Designing a minibinder for an acidic, greasy patch on a SUKH-4 immunity protein

The target here is a SUKH-4 immunity protein from Bacillales, one of a class of bacterial proteins that neutralise toxins. The site poses a mixed chemical problem. One side is acidic, with E159, E167, D168 and E170 close together. The other side is greasy, with F76, M78 and L99 exposed in loops, and L173 adds another hydrophobic spot near the end of the chain. Between them sit polar residues such as Y82, H100, H164 and T171. A binder has to answer the negative charge and also cover the oily surface, using one small face.

Target sequence: MDINIREIRDYYDSEIRDYDYNELVSLGVSHDNAEFMVSIGVPEEYNDFMFYGSDTFQKILIEGVQYIKIGHFASFGMRNSYGLYFKESSSEFFTTSALHEPHLYMINKDLRTFFLFHLIKNELAMKMKQENEYSTQKYAHELQKMFDQIDPVAMKDVEGFWSHFIEDYETGL

The binder is a 67-residue minibinder that meets the target with two helices. Helix 1 carries many arginines and lysines towards the acidic side, while both helices reach the greasy loops.

Starting binder sequence: NEDLRRLLYRLKRRLKRFLKEAEIVFEELIESDDEDDREEKAEALKKIMEYARKIATKYLELKEEAQ

Here is the predicted structure of the unmutated complex.
């Protein structure tokens, strides 16, 4: 439970984006996300997630609400399959499919929590492997407990990104 | 068990969503005039259908266990 957020960088395996705080805020990125992106940093690529430089950010209108596309999620090997979005001037981090009508799926309450969840899942997986524990159900149940505590809003959506991630391990997919 | 019944419902809904995405990828494949794009989409379609099959198989296994 006592996880150092600076350890997030230990799992980065690509160049860290060089963002400017004032530029991010002027583009509509929340103060909290802009601070994380400048201080901790965001890799160009992370586990099929691609994060753009600020010169590539795109504003997009989805059902009358303004969003900022900051990257994409490569699904099934296709580039640009799902966009990665901030709601303008909100910390909330979303994805939607570029393949059909916009439908927003919450990932996390902010970008910091997204990377924290990845750190937690990686650390738990390593710990269980070191203990010769291979139960995907146990992995899923332990993650659910920690994720519920940290970002209950993201976990409440049973169709959300992390809910589906946990469901895959719970069922052994 | 009510929790298992809810899980079965969610798996079925996810399967239907992946089948819809496969249909969309197929339509984009046949309309594409770029060889590299068509090849990328054909591989994606294969992967989507493989995952859909896994979901369907797990659904049936869990449904049988519920009896």
């Amino acid at each position: 439970m006592d996880i150092n957020i600076r350890e997030i960088r230990d799992y980065y395996d690509s160049e860290i984006r060089d963002y400017d705080y004032n530029e991010l805020v002027s583009l509509g990125v929340s103060h909290d996300n802009a601070e994380f992106m400048v201080s901790i940093g965001v890799p160009e690529e992370y586990n099929d997630f691609m994060f753009y430089g600020s010169d590539t950010f795109q504003k997009i209108l989805i059902e009358g609400v303004q969003y900022i596309k900051i990257g994409h999620f490569a699904s099934f090997g296709m580039r640009n399959s799902y966009g990665l979005y901030f709601k303008e001037s909100s910390s909330e981090f979303f994805t939607t499919s570029a393949l059909h009508e916009p439908h927003l799926y919450m990932i996390n309450k902010d970008l910091r929590t997204f990377f924290l969840f990845h750190l937690i899942k990686n650390e738990l997986a390593m710990k269980m492997k070191q203990e010769n524990e291979y139960s995907t159900q146990k992995y899923a149940h332990e993650l659910q407990k920690m994720f519920d505590q940290i970002d209950p809003v993201a976990m409440k959506d049973v169709e959300g990104f992390w809910s589906h991630f946990i469901e895959d391990y719970e069922t052994g997919l | 068990n009510e929790d298992l019944r809810r899980l079965l419902y969610r798996l079925k809904r996810r399967l239907k969503r992946f089948l819809k995405e496969a249909e969309i990828v197929f339509e984009e494949l046949i309309e594409s005039d770029d060889e590299d794009d068509r090849e990328e989409k054909a591989e994606a379609l294969k992967k989507i259908m493989e995952y859909a099959r896994k979901i369907a198989t797990k659904y049936l296994e869990l449904k049988e266990e519920a009896q």

The structures are computed, and so are the changes in binding, which come from a model that scores predicted interfaces; nothing here is measured. Each mutant is compared with the working design, meaning the best design so far, which at first is the starting binder.

Q: K47 sits on the binder's helix 2 and lies against the target's F76. What happens with K47I, which swaps a charged, flexible side chain for a branched hydrophobic one?

A: Predicted affinity is about the same, so the working design stays as it is. I47 still packs against F76. Lysine's carbon chain can cover an aromatic ring much as isoleucine does, which may be why the swap is neutral.

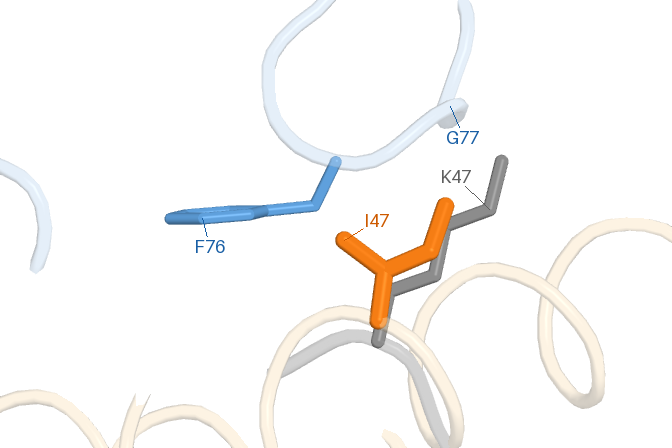
Close-up of K47I near the target's F76 and G77, with the old side chain in gray, the new one in orange and the target's residues in blue. Each close-up shows one of several predicted models, with close polar atoms joined by dashes; the text counts only contacts that most of the models share.

Q: The next mutant carries two mutations, R14I and A44L. On helix 1, R14 packs against the target's H164 and forms salt bridges with E167 and D168. On helix 2, the small A44 rests on M78. Can the binder trade that charge for more grease?

A: This mutant is expected to reduce affinity, and the working design is kept. The model no longer settles on a dependable interface, so there are no new contacts to read. Losing a positive charge opposite two acids is a plausible cause, but the two mutations came together and neither can be blamed alone.

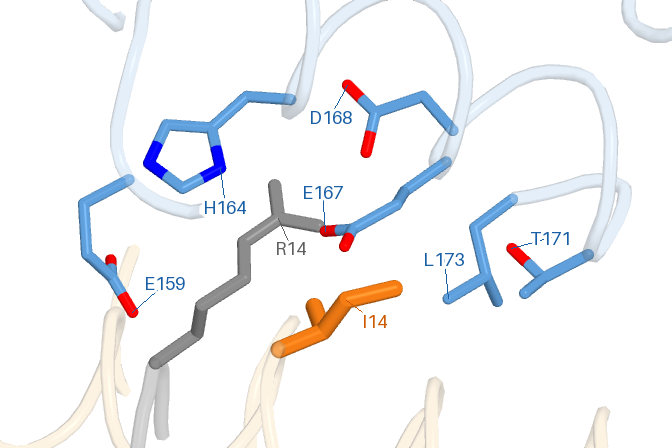
Close-up of R14I, with the target's H164, E167 and D168 among the residues drawn.

Q: E28, towards the end of helix 1, only grazes the target's L99. Does E28N, which removes the negative charge but stays polar, change anything?

A: Hardly. Predicted affinity stays level and the working design stands. N28 makes no lasting contact with the target, which fits a position at the rim of the interface.

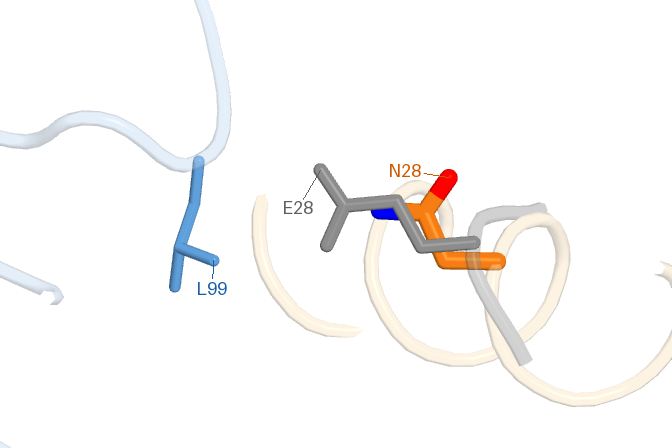
Close-up of E28N beside the target's L99.

Q: What about E28D at the same place, which keeps the charge but shortens the side chain?

A: Again there is no real difference in predicted affinity, and the working design does not change. D28 has no steady contact either. Elsewhere, the binder's E21 loses its hydrogen bond to the target's H100, apparently at little cost.

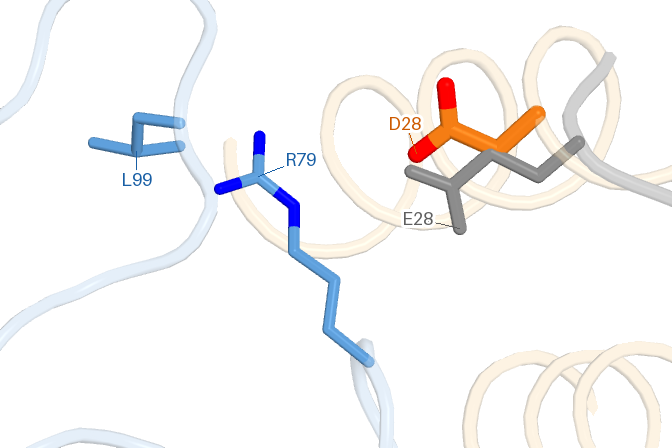
Close-up of E28D, with the target's R79 and L99 drawn.

Q: L7, near the start of helix 1, packs against the target's E167 and T171. How much does that side chain matter if L7A trims it to a single methyl group?

A: Predicted affinity is lower, and L7 stays in the working design. The model finds no reliable pose for the mutant. The likely reason is size: alanine leaves much less hydrophobic surface to bury at this end of the helix.

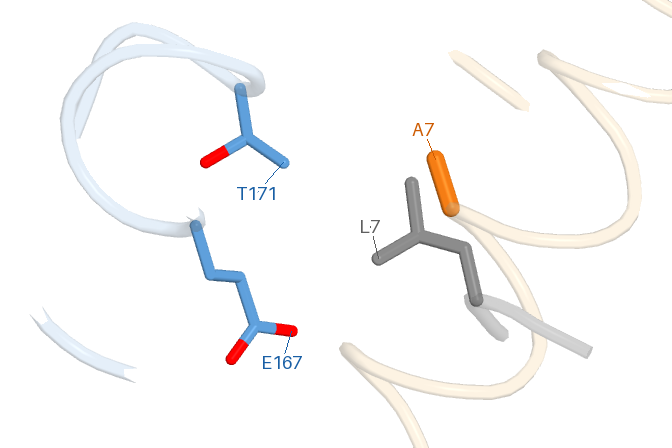
Close-up of L7A next to the target's E167 and T171.

Q: K54 on helix 2 comes only marginally close to the target's L173. Could K54Y, with a large aromatic ring, make more of that neighbour?

A: The model says no: the mutant is predicted to bind less well, and the working design is unchanged. No trustworthy interface emerges, so the contacts cannot say why. Tyrosine's bulk may simply be hard to fit here.

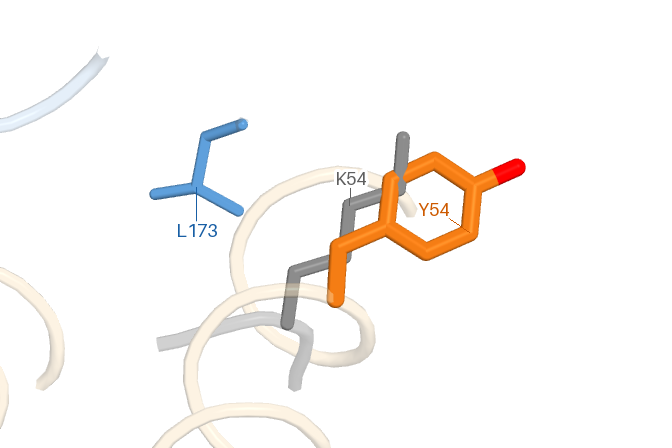
Close-up of K54Y near the target's L173.

Q: E21, in the middle of helix 1, hydrogen-bonds to the target's Y82 and H100. What does E21T do, with its shorter, uncharged side chain?

A: Predicted affinity barely moves, and the working design carries on as before. T21 keeps the hydrogen bond to H100 but loses the one to Y82. Glutamate's charge seems to earn little here, perhaps because the site is already rich in acids.

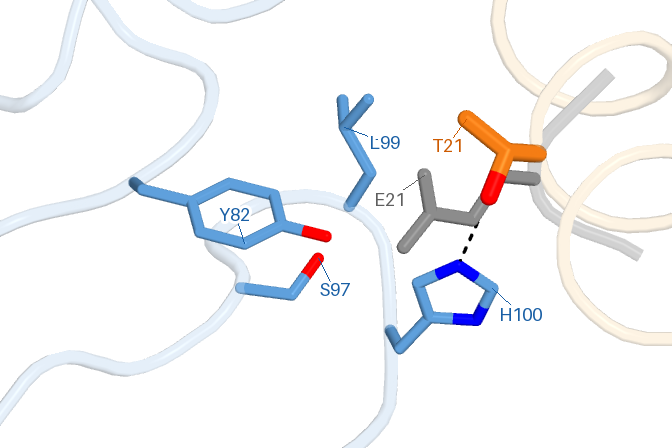
Close-up of E21T, with the target's Y82 and H100 among the residues drawn.

Q: Two helix 1 mutations arrive together, R10I and F18Y. R10 packs against the target's V158 and forms a salt bridge with E167, while F18 lies on F76. What follows from giving up a charge at one position and adding a hydroxyl at the other?

A: Predicted affinity is far higher, and this mutant becomes the working design. I10 now packs against E167 and T171, and Y18 still covers F76. Around them, the binder's R6 gains a salt bridge with E170, L7 shifts from E167 to E170, and L11 reaches T171. One reading is that a hydrophobic residue at 10 lets the helix sit closer to T171 while neighbouring arginines still answer the acids. The mutations were not separated, so their shares of the gain are unknown.

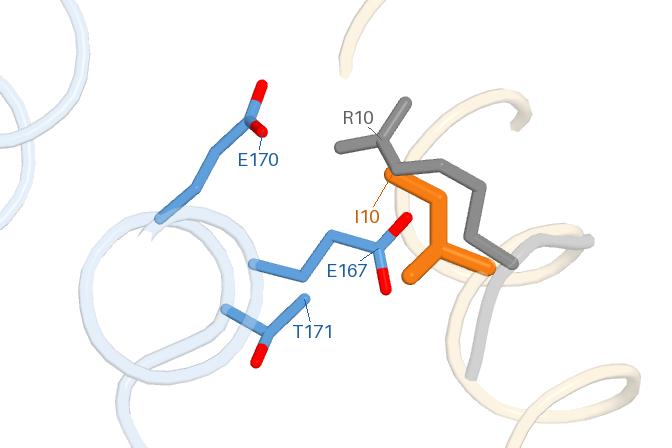
Close-up of R10I, with the old binder laid onto the new pose and the target's E167, E170 and T171 drawn.

Q: Now R13M and A44I are combined. R13 on helix 1 forms salt bridges with the target's E159 and E167, and A44 on helix 2 packs against F76 and M78. Does extra hydrophobic surface pay for the lost charge?

A: Far from it: predicted affinity drops sharply, and the working design holds. The model cannot place the mutant's interface with confidence. Methionine cannot pair with two glutamates, which probably hurts, though the larger residue at 44 may contribute too.

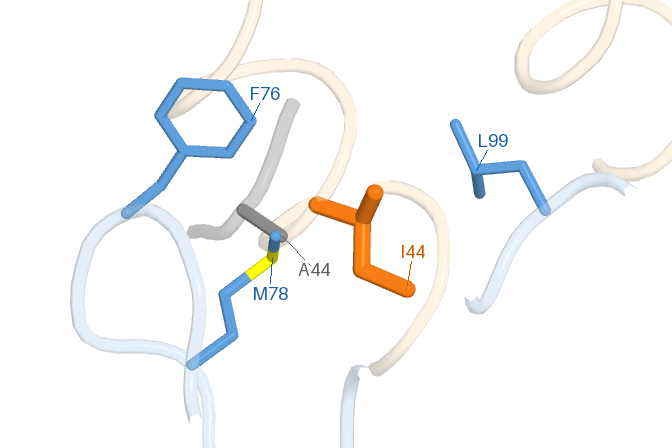
Close-up of A44I, with the target's F76, M78 and L99 drawn.

Q: I55 on helix 2 packs against the target's L173. I55Y brings a larger ring and a hydroxyl group. Is that a useful exchange?

A: The mutant is expected to reduce affinity by a large margin, so I55 remains. Y55 still touches L173 and gains a hydrogen bond to D168, but the binder's Y51 loses its own bond to D168 and L11 loses its packing on L173. The bulkier residue seems to displace its neighbours instead of adding to them.

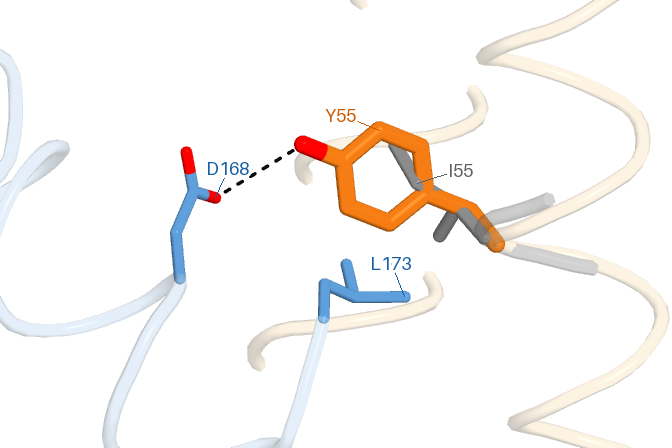
Close-up of I55Y with the target's D168 and L173.

Q: Back at K54, still a marginal neighbour of L173, what does K54P do in the middle of a helix?

A: Predicted affinity falls, and the working design is retained. P54 has the same faint contact with L173, while the binder's V25 loses M78 and A44 loses F76. R17 does pick up packing on E159. Proline disfavours helices, so a disturbed helix 2 is the likely problem.

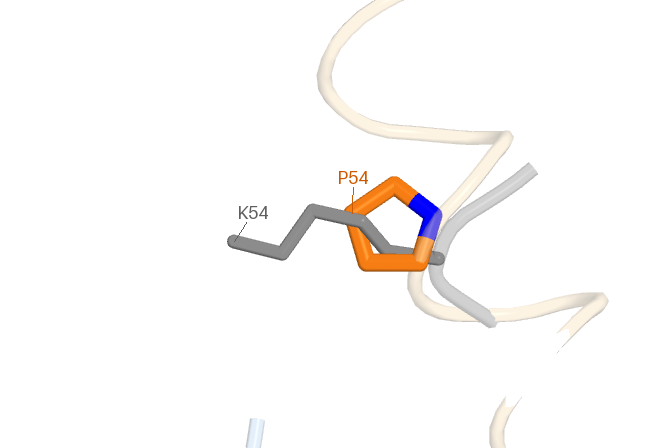
Close-up of K54P, where no target residue is close enough to be drawn.

Q: Y51 on helix 2 hydrogen-bonds to the target's D168. Y51W gives up the hydroxyl for a larger aromatic surface. Which matters more?

A: The larger surface, it appears. Predicted affinity is higher, and Y51W joins the working design. W51 packs against L173 in place of the bond to D168, and the binder's R17 and K20 gain packing on E159 and L99. Tryptophan's broad ring probably makes better use of the greasy spot at L173.

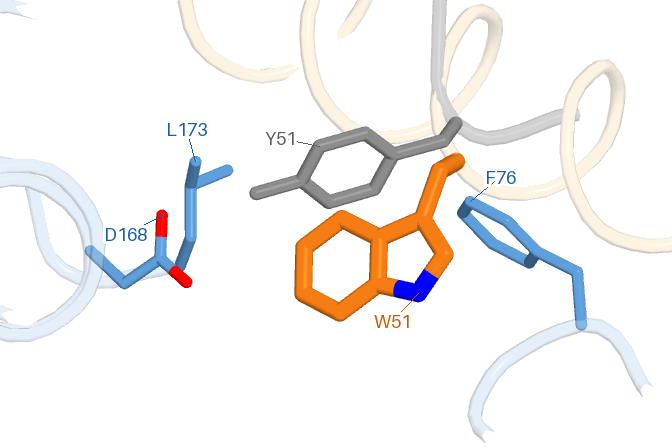
Close-up of Y51W, with the target's F76, D168 and L173 drawn.

Q: The next mutant pairs L7F with E28T. L7 now packs against the target's E170 and T171, and E28 has no steady contact. Do a bigger residue at one end of helix 1 and a smaller one at the other help?

A: Together they lower predicted affinity, and neither is kept. F7 touches the same two residues as before, and T28 gains packing on L99. R17 moves its packing from E159 to Y105. These contacts do not explain the loss, although phenylalanine may be a less comfortable fit than leucine.

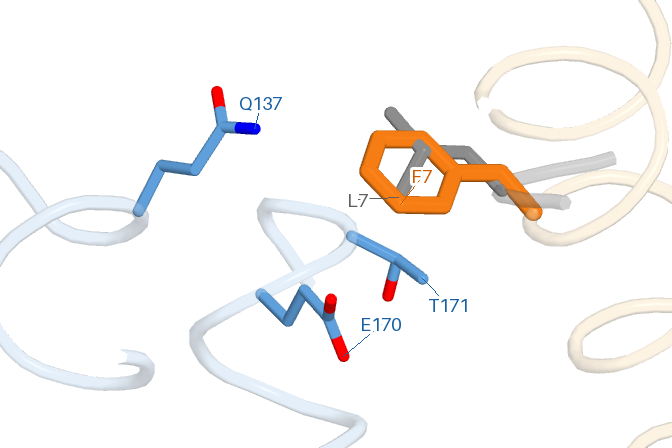
Close-up of L7F, with the target's Q137, E170 and T171 drawn.

Q: R14 forms salt bridges with the target's E167 and D168, packs on H164 and hydrogen-bonds to H164's backbone. Is positive charge alone enough, as in R14K?

A: Not quite, according to the model: predicted affinity is lower and arginine stays. K14 keeps both salt bridges, hydrogen-bonds to H164 and packs against L173, but it no longer packs on H164. Arginine's larger charged group may serve several partners at once better than lysine's does.

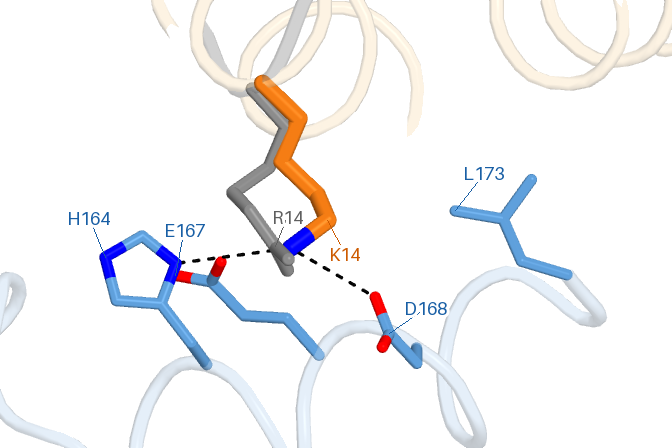
Close-up of R14K among the target's H164, E167, D168 and L173.

Q: R14E and E40Y come as a pair. R14 has the contacts just described, while E40 on helix 2 packs against M78 and hydrogen-bonds to the backbone of R79. What if the first flips its charge and the second becomes aromatic?

A: The mutant is predicted to bind far more weakly, and the working design is untouched. No believable pose remains. Placing a glutamate opposite E167 and D168 should cause repulsion, a likely contributor, but the effect of E40Y cannot be separated from it.

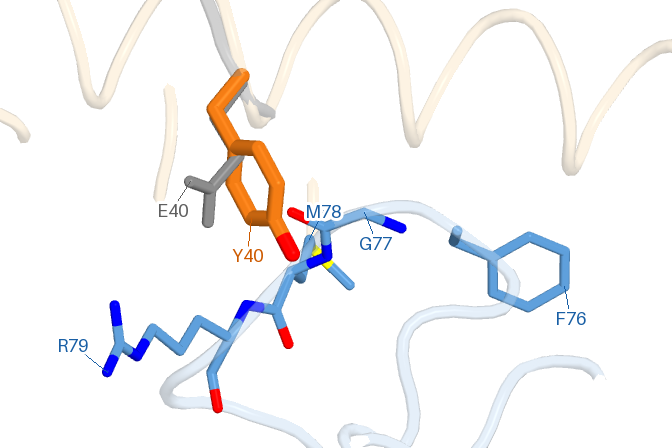
Close-up of E40Y, with the mutant laid onto the earlier design's pose and the target's F76, G77, M78 and R79 drawn.

Q: K58, near the end of helix 2, packs against the target's G172 and L173. Would the aromatic ring of K58Y hold that chain end better?

A: It is expected to cut affinity severely, so K58 stays. Y58 packs against T171 and hydrogen-bonds to its backbone, but leaves G172 and L173. The binder's E21 also loses packing on A98, while R6 gains some on E170. Losing the cover over L173 may matter, yet the contacts alone do not account for so large a drop.

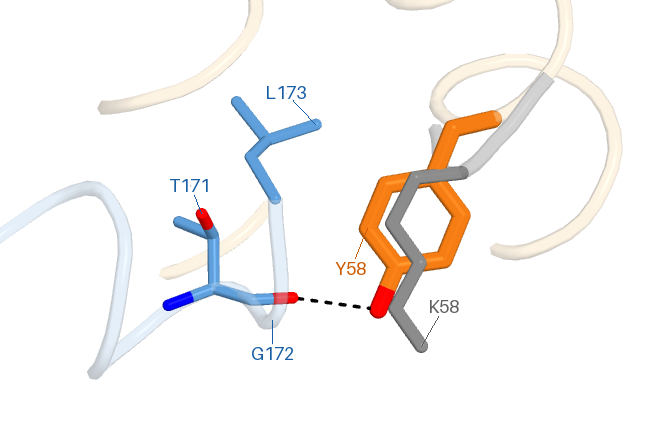
Close-up of K58Y with the target's T171, G172 and L173.

Q: E40W and K54L are made together. E40 packs against M78 and hydrogen-bonds to R79's backbone, and K54 only brushes L173. Can more hydrophobic surface on helix 2 help?

A: Predicted affinity goes down, and the working design remains. W40 keeps its old contacts and adds S81 and Y82, while L54 touches L173 no more than lysine did. The binder's A44 loses M78. More contact at 40 evidently does not guarantee a gain, and the two mutations cannot be told apart.

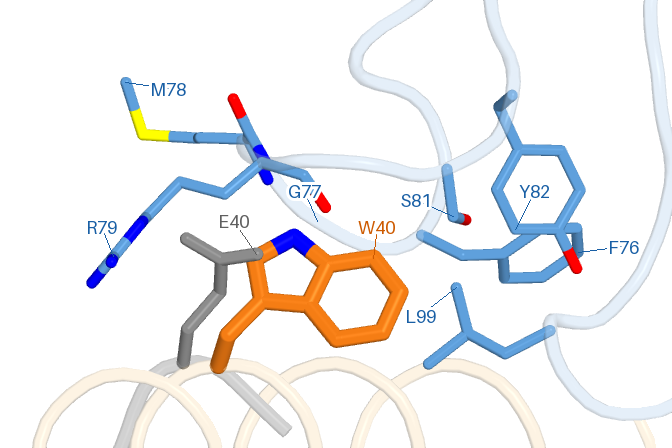
Close-up of E40W, with the target's M78, R79, S81 and Y82 among the residues drawn.

Q: R17 on helix 1 packs against the target's L99, E159 and H164 and forms a salt bridge with E159. What does R17Q cost, since glutamine is polar but neutral?

A: Very little: predicted affinity is on a par with the working design, which is left alone. Q17 keeps only a hydrogen bond to E159. The binder's R13 also pairs with E159, which may be why the charge at 17 can be spared.

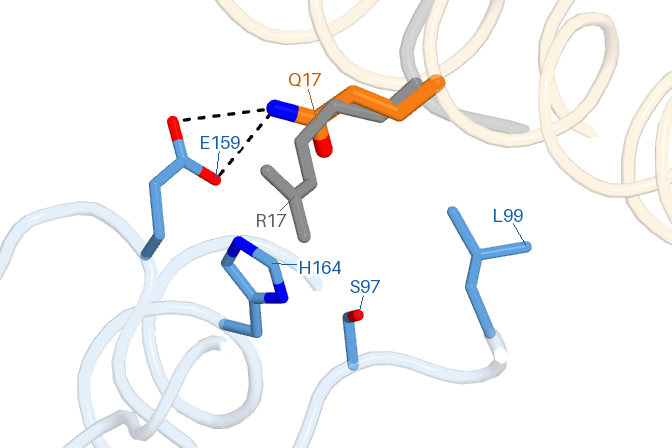
Close-up of R17Q, with the target's S97, L99, E159 and H164 drawn.

Q: E21 hydrogen-bonds to the target's Y82 and packs against A98. What does E21K do by reversing the charge?

A: Predicted affinity is higher, and the mutant becomes the working design. K21 keeps the hydrogen bond to Y82 and packs against F76 and L99, while R13 gains packing on E159. Lysine's longer carbon chain can cover greasy residues, and its positive charge probably suits an acidic target better.

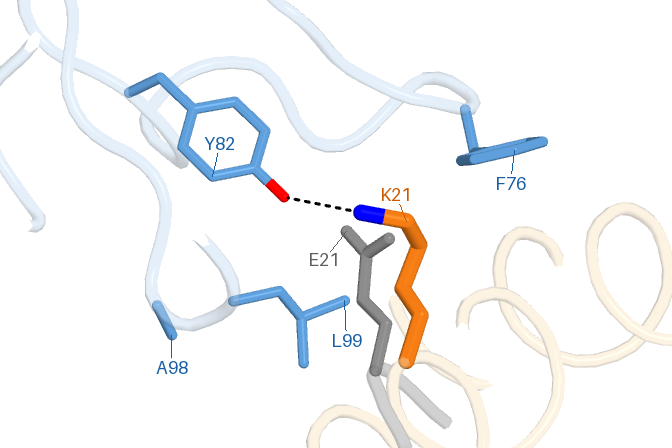
Close-up of E21K near the target's F76, Y82, A98 and L99.

That last mutant is the overall best design. It carries R10I, F18Y, Y51W and E21K, and its predicted affinity is far higher than that of the starting binder.

Final binder sequence: NEDLRRLLYILKRRLKRYLKKAEIVFEELIESDDEDDREEKAEALKKIMEWARKIATKYLELKEEAQ

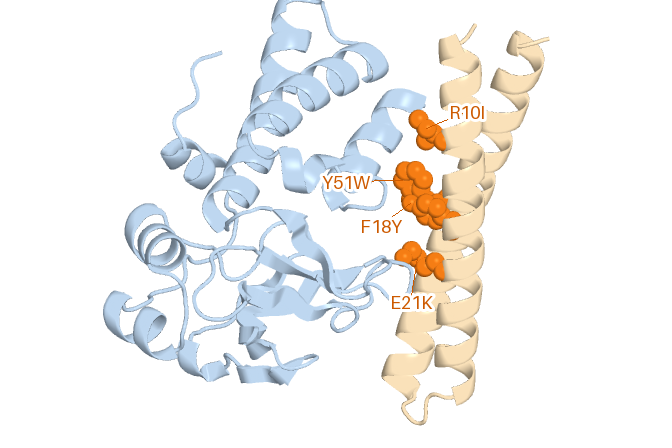
The whole final complex, with the target in pale blue, the binder in pale orange and the side chains that differ from the start shown as orange spheres.

So what does this target want from a binder? On the acidic side, the predictions favor arginine at 14, where even lysine does worse. R13 and R6 also pair with the target's acids; R13 was changed only alongside A44, so its own weight is unproven. At 17 the charge looks optional.

Between those charges, helix 1 needs compact hydrophobic residues facing T171. Leucine at 7 is favored over alanine, and phenylalanine did not help in its one paired test. Isoleucine at 10 belongs to the most successful step, though it shares the credit with tyrosine at 18, which covers F76.

On the greasy side, lysine at 21 is favored over glutamate, since it reaches F76 and L99 and still bonds to Y82. Position 47 accepts lysine or isoleucine against F76. Around L173, the predictions favor tryptophan at 51, isoleucine at 55 and lysine at 58.

Some things are best avoided: tyrosine at 55 or 58, and tyrosine or proline at 54. Larger residues at 40 and 44 appeared only in mutants that did worse, always with a second mutation, so the caution there is tentative. Position 28 matters little by itself. Overall, the model rewards positive charge opposite the acids and well-fitted hydrophobic surface over F76, L99 and L173, and it does not reward bulk for its own sake.